Biochemist: This site on the bacterial addiction module toxin RelE mixes greasy side chains with charged ones, across helices and a strand. How does an antibody Fv cover the former without burying the latter unpaired?

The target: MVMYKLDFSGQGKKCLQLLDREIGQRIFDKLKWLIENVGSVEHLQLKGKYSGLYKLKVGAYRVIYEIDHNKKVITVHKIGHRRDIYK

The starting Fv: VH: QVQLVQSGAEVRKPGASVTVSCKTSGYTFTDYYIVWVRQAPGQGLEWMGVIDPDSGETYFAQKFKGRVTLTRDTSTSTVFMELSSLRSDDTAIYYCARKLSFSLSSGPTGSAEFWGQGTLVTVSS VL: DIVMTQSPLSLPVTPGEAASISCRSSQSVLRNSIFNLLDWYLQKPGQSPQLLIYLSWFRNTGVPHRFSGSGSGTEFTLKISRVEAEDVGVYYCMQSVRLPTFGQGTKVEIK

The two are predicted to dock like this:
Amino acid sequence: MVMYKLDFSGQGKKCLQLLDREIGQRIFDKLKWLIENVGSVEHLQLKGKYSGLYKLKVGAYRVIYEIDHNKKVITVHKIGHRRDIYK
Amino acid sequence: QVQLVQSGAEVRKPGASVTVSCKTSGYTFTDYYIVWVRQAPGQGLEWMGVIDPDSGETYFAQKFKGRVTLTRDTSTSTVFMELSSLRSDDTAIYYCARKLSFSLSSGPTGSAEFWGQGTLVTVSS
Amino acid sequence: DIVMTQSPLSLPVTPGEAASISCRSSQSVLRNSIFNLLDWYLQKPGQSPQLLIYLSWFRNTGVPHRFSGSGSGTEFTLKISRVEAEDVGVYYCMQSVRLPTFGQGTKVEIK
């Protein structure tokens, strides 16, 4: 198990700032869990225009993220409701 | 469950050195930074320094540079804090703590999530 | 170093009432444009400190919802919506944007 850094793209930061407080709390609780379990989690891979990226499910919300195992960084690229996030 | 268990209370004379141990369990020792914080009697908290248990690299508050040494033993999952050239104002409870599971910073600083029980070091003549 | 200034330093409360603690930093604690590297810790009598709030407003695991953090830049607040007897102790803010420094502490007591 190795400690990963959490980073946000410019779009990821914009998404985070638009979330209401309790949704943001749930997102961060799940991100903390993701970091703690990065080596054992089955990361849910995306296809199409998001090929090479992963999704994290948080209730009705999704987090689109990238993993760099060499630099040990998880980068959040987008956060949104499942109905809107892939558009 | 994450635990940090520290060695027992110490009494020293001025000019001596002291070593406090911090034994960790319930997680992978080398994955998380260990910070050291002290608290003089009736006073607030003072951040001292941090060690990366994987590499052994350290970073200290300027006040403690040259007097504090942080080391670790990966085979026992234990961190050691040595404070030298003790003065009476070094009398304090010394805490080890494990850094929060993720970091938004490029440096060794951050939130202290799990704490040891503290070790009283008394320096008196 | 960044100086952290708390107020009040002593806060007697009646159980069931709200409590509010302020923390001011001498410099901005903002990192990466949106993250305030500001923590709140509680030290209950005879115990080690425990992390309550990180990044100015996220509750740590197991922290009751009655605790909430707010603020940005240099001005921060910890609120306890309904104080319980188990909430007594000394509350510290800490910044970690540079060399970590703590506020002086706020002692919360039942009156």
């Amino acid at each position: 198990m190795v400690m990963y850094k959490l980073d946000f793209s410019g779009q990821g930061k914009k998404c985070l700032q638009l979330l209401d407080r309790e949704i943001g709390q749930r997102i961060f609780d799940k991100l903390k869990w993701l970091i703690e379990n990065v080596g054992s989690v089955e990361h849910l891979q995306l296809k199409g225009k998001y090929s090479g990226l992963y999704k994290l499910k948080v209730g009705a919300y999704r987090v689109i993220y990238e993993i760099d195992h060499n630099k040990k960084v998880i980068t959040v690229h987008k956060i949104g409701h499942r109905r809107d996030i892939y558009k | 469950q994450v635990q940090l268990v520290q060695s027992g209370a110490e009494v020293r004379k001025p000019g001596a050195s002291v070593t406090v141990s911090c034994k960790t369990s319930g997680y992978t020792f080398t994955d998380y930074y260990i910070v050291w914080v002290r608290q003089a009697p009736g006073q607030g908290l003072e951040w001292m320094g941090v060690i990366d248990p994987d590499s052994g690299e350290t970073y200290f508050a300027q006040k403690f540079k040259g007097r504090v040494t942080l080391t670790r033993d990966t085979s026992t999952s234990t961190v050691f804090m040595e404070l030298s050239s003790l003065r009476s104002d070094d009398t304090a409870i010394y805490y080890c703590a494990r850094k929060l599971s993720f970091s938004l910073s490029s440096g060794p600083t951050g939130s202290a999530e799990f704490w040891g029980q503290g070790t009283l070091v008394t320096v008196s003549s | 170093d960044i100086v952290m200034t708390q107020s009040p330093l002593s806060l007697p409360v009646t159980p069931g009432e709200a409590a509010s603690i302020s923390c001011r930093s001498s410099q901005s604690v903002l990192r990466n444009s949106i993250f305030n590297l500001l923590d709140w810790y509680l030290q209950k009598p005879g115990q080690s400190p425990q992390l309550l709030i990180y990044l100015s407003w996220f509750r740590n695991t197991g922290v009751p919802h009655r605790f909430s953090g707010s603020g940005s830049g240099t001005e921060f607040t910890l609120k306890i919506s309904r104080v319980e007897a188990e909430d007594v102790g000394v509350y510290y803010c800490m910044q970690s944007v540079r060399l970590p420094t703590f506020g002086q502490g706020t002692k919360v007591e039942i009156k």

Structural biologist: Every structure and binding effect here is a computed prediction, not a measurement. Numbering runs sequentially along each chain, without an antibody scheme.

Biochemist: Light-chain N32 makes a backbone hydrogen bond with target K13. Does N32S weaken binding?

Structural biologist: Not weaker, just equivalent in the prediction, so the parent, our best design so far, stays. Serine keeps that bond, which probably needs no particular side chain, and light-chain T61 gains one to target K32.

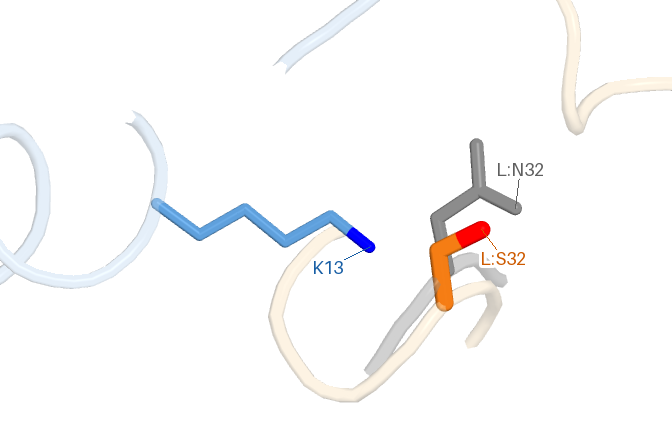
Light-chain N32S beside target K13, with the old side chain gray, the new one orange and the target blue. Each close-up shows one of several predicted models, with close polar atoms joined by dashes; some don't hold up in repeat predictions, and the text doesn't count them.

Biochemist: Heavy-chain D31 grazes target M1, V2 and M3. Would you expect D31V to destabilise the complex?

Structural biologist: No, predicted stability stays about the same. Valine rests against M3, apparently too peripheral a contact to matter.

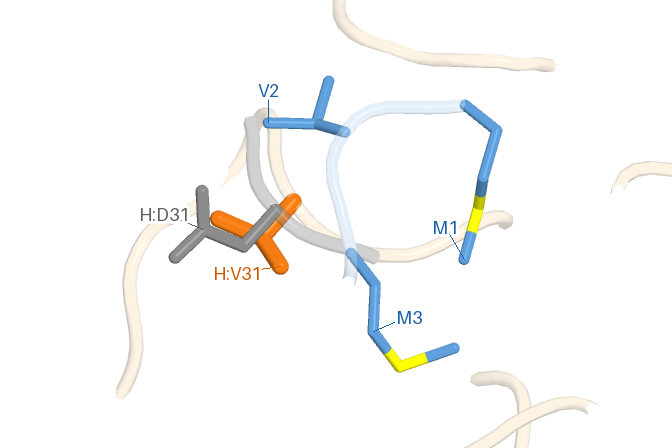
Heavy-chain D31V with target M1, V2 and M3.

Biochemist: Light-chain L55 lies against target F28. Which way does L55P shift affinity?

Structural biologist: Sharply downward, as modelled. Proline still meets F28, joined by light-chain Y54, but heavy-chain L104 loses target F8. Proline's constrained backbone may distort CDR-L2 and disturb the wider fit.

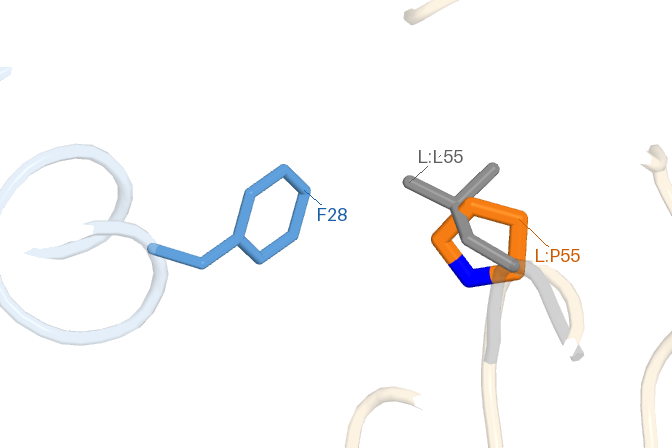
Light-chain L55P with target F28.

Biochemist: Heavy-chain S105 just brushes target K5. Would the S105N variant improve on the parent?

Structural biologist: No, it is predicted to be a lateral move. Asparagine finds no lasting partner, suggesting this side chain contributes little, though light-chain T61 bonds to target K32.

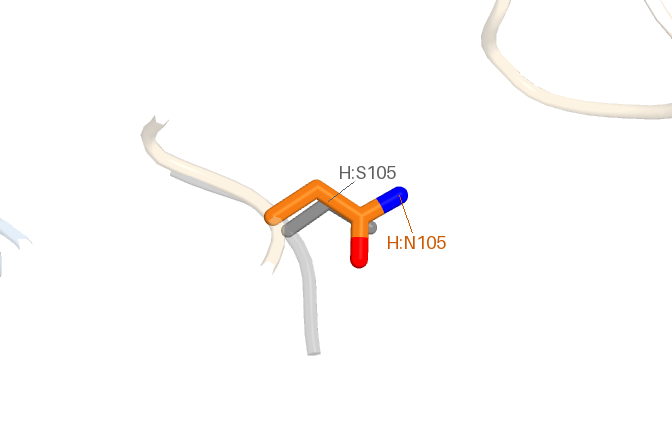
Heavy-chain S105N, with no target residue near enough to draw.

Biochemist: Heavy-chain S101 touches and hydrogen-bonds to target E36. Does S101G favour or disfavour binding?

Structural biologist: Neither, by prediction. Glycine only skims target M3, I35 and E36, while heavy-chain L100 settles against target K32. The lost bond is perhaps cheap, or compensated.

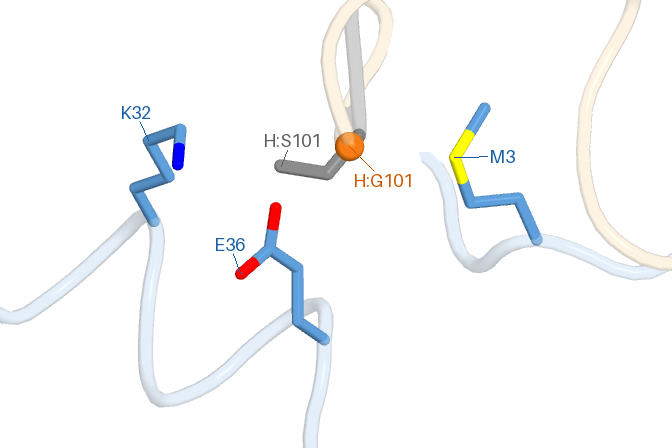
Heavy-chain S101G with target M3, K32 and E36.

Biochemist: Heavy-chain F102 nestles among target L6, F28, K32 and I35. Does F102R make a weaker binder?

Structural biologist: Yes, predicted to be far weaker. No reliable pose emerges, so I cannot describe new contacts. Presumably this largely nonpolar pocket suits an aromatic ring and cannot repay stripping water from arginine's charge.

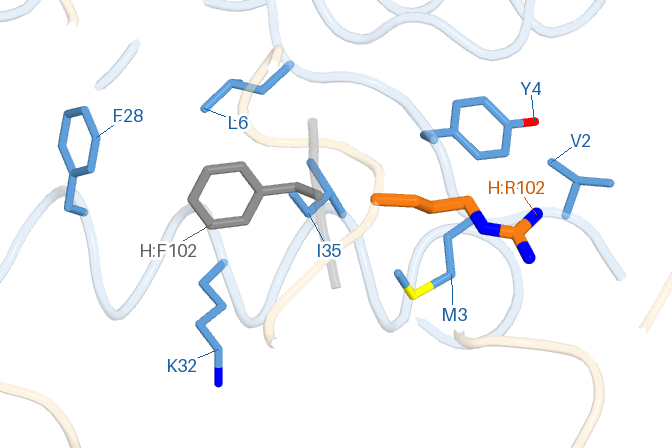
Heavy-chain F102R with target residues including L6, F28, K32 and I35.

Biochemist: Back to heavy-chain D31, which skims the target's first three residues. Would D31Y destabilise the complex?

Structural biologist: No, computed stability is about level. Tyrosine leans on target M1 and light-chain T61 bonds to target K32, while light-chain L55 leaves target F28. As with valine, extra contact at this rim seems to buy little.

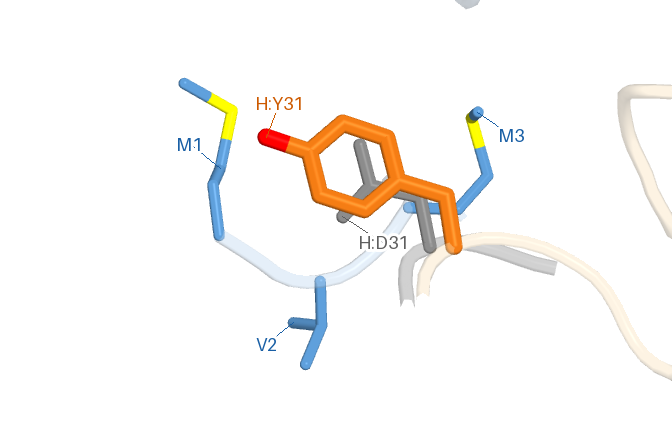
Heavy-chain D31Y with target M1, V2 and M3.

Biochemist: Heavy-chain Y32 sits against target M3. Predict the direction of affinity for Y32D.

Structural biologist: Downward, with a large expected drop. Aspartate hardly reaches M3, and light-chain L55 loses target F28. D31Y tolerates that second loss, so the likelier cause is trading a ring that covers methionine for a short carboxylate.

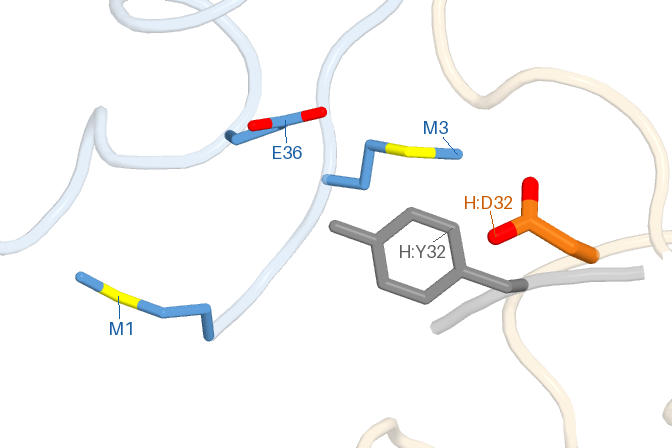
Heavy-chain Y32D with target M1, M3 and E36.

Biochemist: Heavy-chain L104 contacts target L6 and F8. Would swapping the parent for L104S improve our hit?

Structural biologist: No, it is a predicted setback. Serine touches L6 and hydrogen-bonds to its backbone, but gives up F8. One polar bond apparently cannot replace leucine's hydrophobic surface.

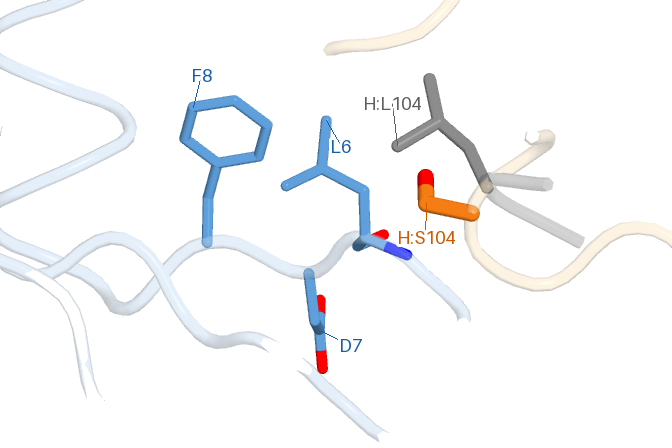
Heavy-chain L104S with target L6, D7 and F8.

Biochemist: Heavy-chain S106 scarcely reaches target K5. Comment on whether S106T favours binding.

Structural biologist: As modelled, it neither helps nor hurts. Threonine sits more closely against K5, and light-chain T61 bonds to target K32, but contacts with flexible lysines may be worth little here. The starting design remains the parent.

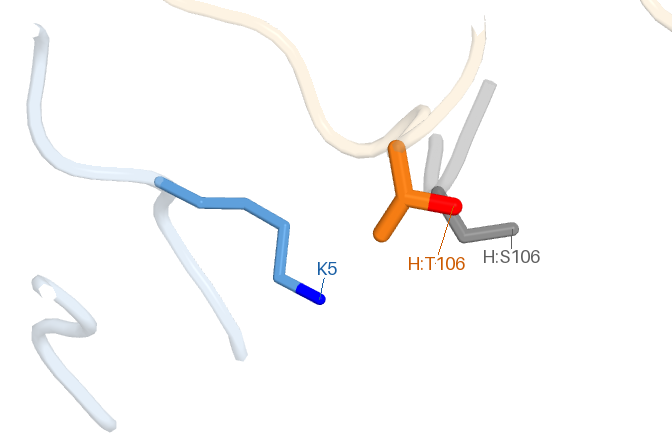
Heavy-chain S106T with target K5.

Biochemist: Heavy-chain S103 pairs backbone to backbone with target L6. Is S103L a weaker binder?

Structural biologist: Stronger, in fact, by prediction, and it becomes the parent. Leucine covers target L6 and F8, and burying them probably explains the gain. The loop also rearranges: heavy-chain L104 trades its packing on L6 for the backbone pairing, heavy-chain S101 leaves target E36 for a backbone bond with target K5, and heavy-chain L100 meets target K32. Heavy-chain K99 approaches K5, a possible repulsion.

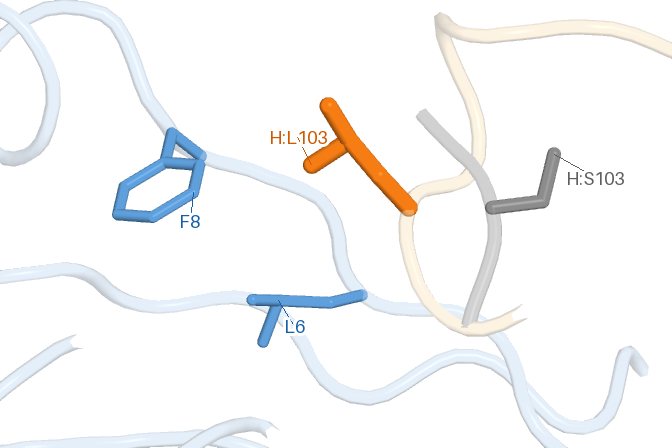
Heavy-chain S103L with target L6 and F8.

Biochemist: Heavy-chain L104 now lies along target K5 and D7, its backbone bonded to target L6. Would L104P destabilise the complex?

Structural biologist: Yes, destabilisation is expected. Proline only grazes K5 and L6. Heavy-chain L103 loses target F8, and heavy-chain S101 and K99 part from K5. Light-chain W57 gains a backbone bond with target R21, which also nears the like-charged light-chain R59. Lacking an amide hydrogen, proline plausibly disrupts the strand pairing.

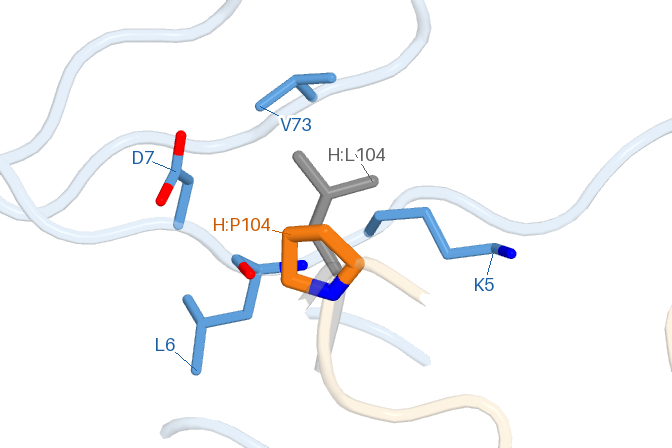
Heavy-chain L104P with target K5, L6, D7 and V73.

Biochemist: Heavy-chain L100 rests on target K32. Where does L100Q send affinity?

Structural biologist: Downward, the prediction says. Glutamine hydrogen-bonds to K32, while light-chain N32 loses a bond to target K13. Covering lysine's hydrocarbon stem may be worth more than a polar bond that competes with water.

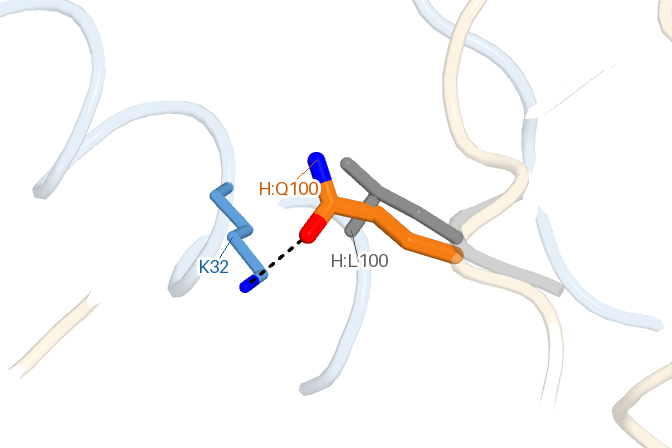
Heavy-chain L100Q with target K32.

Biochemist: Light-chain F58 presses against target Q25 and F28. Would the F58L replacement improve our hit?

Structural biologist: Yes, a predicted improvement, carried forward in the new parent. Leucine keeps both contacts, and light-chain W57 gains target G24 and F28, while light-chain F35 and L55 release F28. The smaller side chain may let the tryptophan settle against the helix.

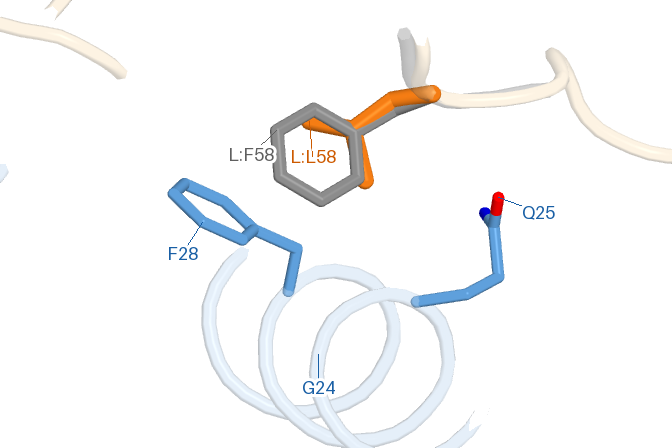
Light-chain F58L with target G24, Q25 and F28.

Biochemist: Light-chain W57 now spans target R21, G24, Q25 and F28. Does W57M favour or disfavour binding?

Structural biologist: It is computed to disfavour binding. Methionine merely brushes R21 and Q25, and light-chain N32 loses a bond to target K13. A slim, flexible chain probably cannot match the indole's broad face.

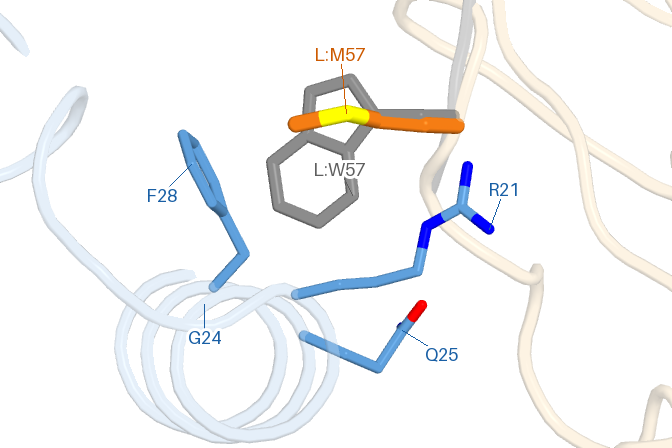
Light-chain W57M with target R21, G24, Q25 and F28.

Biochemist: In this parent, light-chain N32 hydrogen-bonds to target K13 through both backbone and side chain. Does N32Q weaken binding?

Structural biologist: No, predicted binding is equivalent, and the parent stays. Glutamine keeps a bond to K13 without the backbone one. Together with serine, this suggests various polar residues will serve.

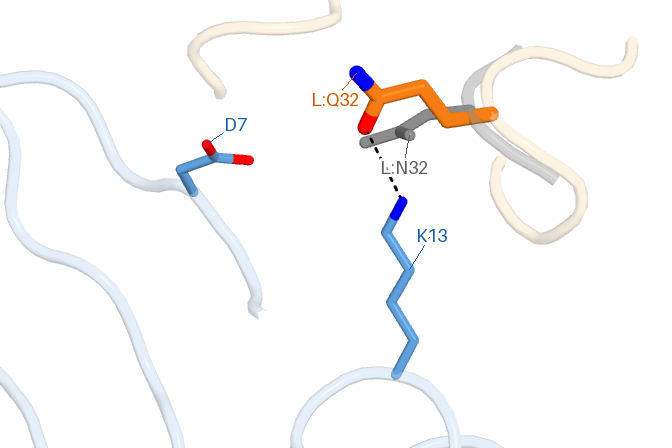
Light-chain N32Q with target D7 and K13.

Biochemist: Which design is best overall?

Structural biologist: The one combining heavy-chain S103L and light-chain F58L, predicted to bind far better than the start, with a confidently modelled interface.

Its sequence: VH: QVQLVQSGAEVRKPGASVTVSCKTSGYTFTDYYIVWVRQAPGQGLEWMGVIDPDSGETYFAQKFKGRVTLTRDTSTSTVFMELSSLRSDDTAIYYCARKLSFLLSSGPTGSAEFWGQGTLVTVSS VL: DIVMTQSPLSLPVTPGEAASISCRSSQSVLRNSIFNLLDWYLQKPGQSPQLLIYLSWLRNTGVPHRFSGSGSGTEFTLKISRVEAEDVGVYYCMQSVRLPTFGQGTKVEIK

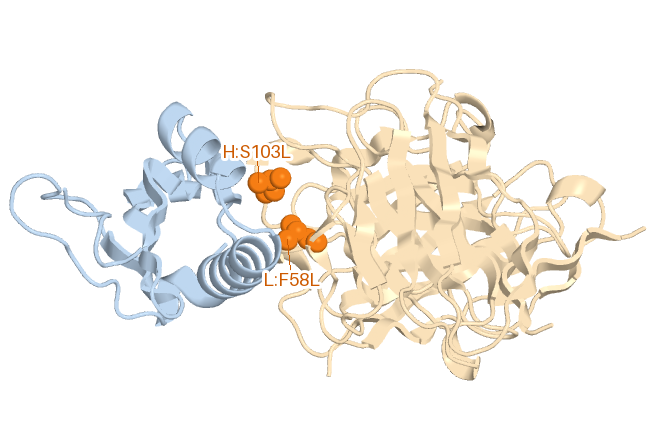
The whole final complex, with the target pale blue, the binder pale orange and side chains differing from the start as orange spheres.

Biochemist: So what does this target want from a binder?

Structural biologist: The predictions favour a hydrophobic CDR-H3 laid along the target's strand. On the heavy chain, that means aromatic F102 among target L6, F28, K32 and I35, leucine at 103 over target L6 and F8, and leucine at 104, with the backbones of 102 and 104 bonded to target L6. Heavy-chain L100 covers target K32, and the ring of heavy-chain Y32 covers target M3. On the light chain, they favour broad W57 beside the smaller L58, against the helix bearing target Q25 and F28.

Light-chain I34 and F35 add packing, and heavy-chain E113 forms a salt bridge with target K32, though no variant tests these. Heavy-chain 31, 101, 105 and 106 and light-chain 32 tolerate the replacements tried without benefiting. The predictions argue against charge in place of the rings at heavy-chain 32 and 102, proline at light-chain 55 or heavy-chain 104, a slimmer residue at light-chain 57, and trading leucine's packing for a hydrogen bond at heavy-chain 100 or 104.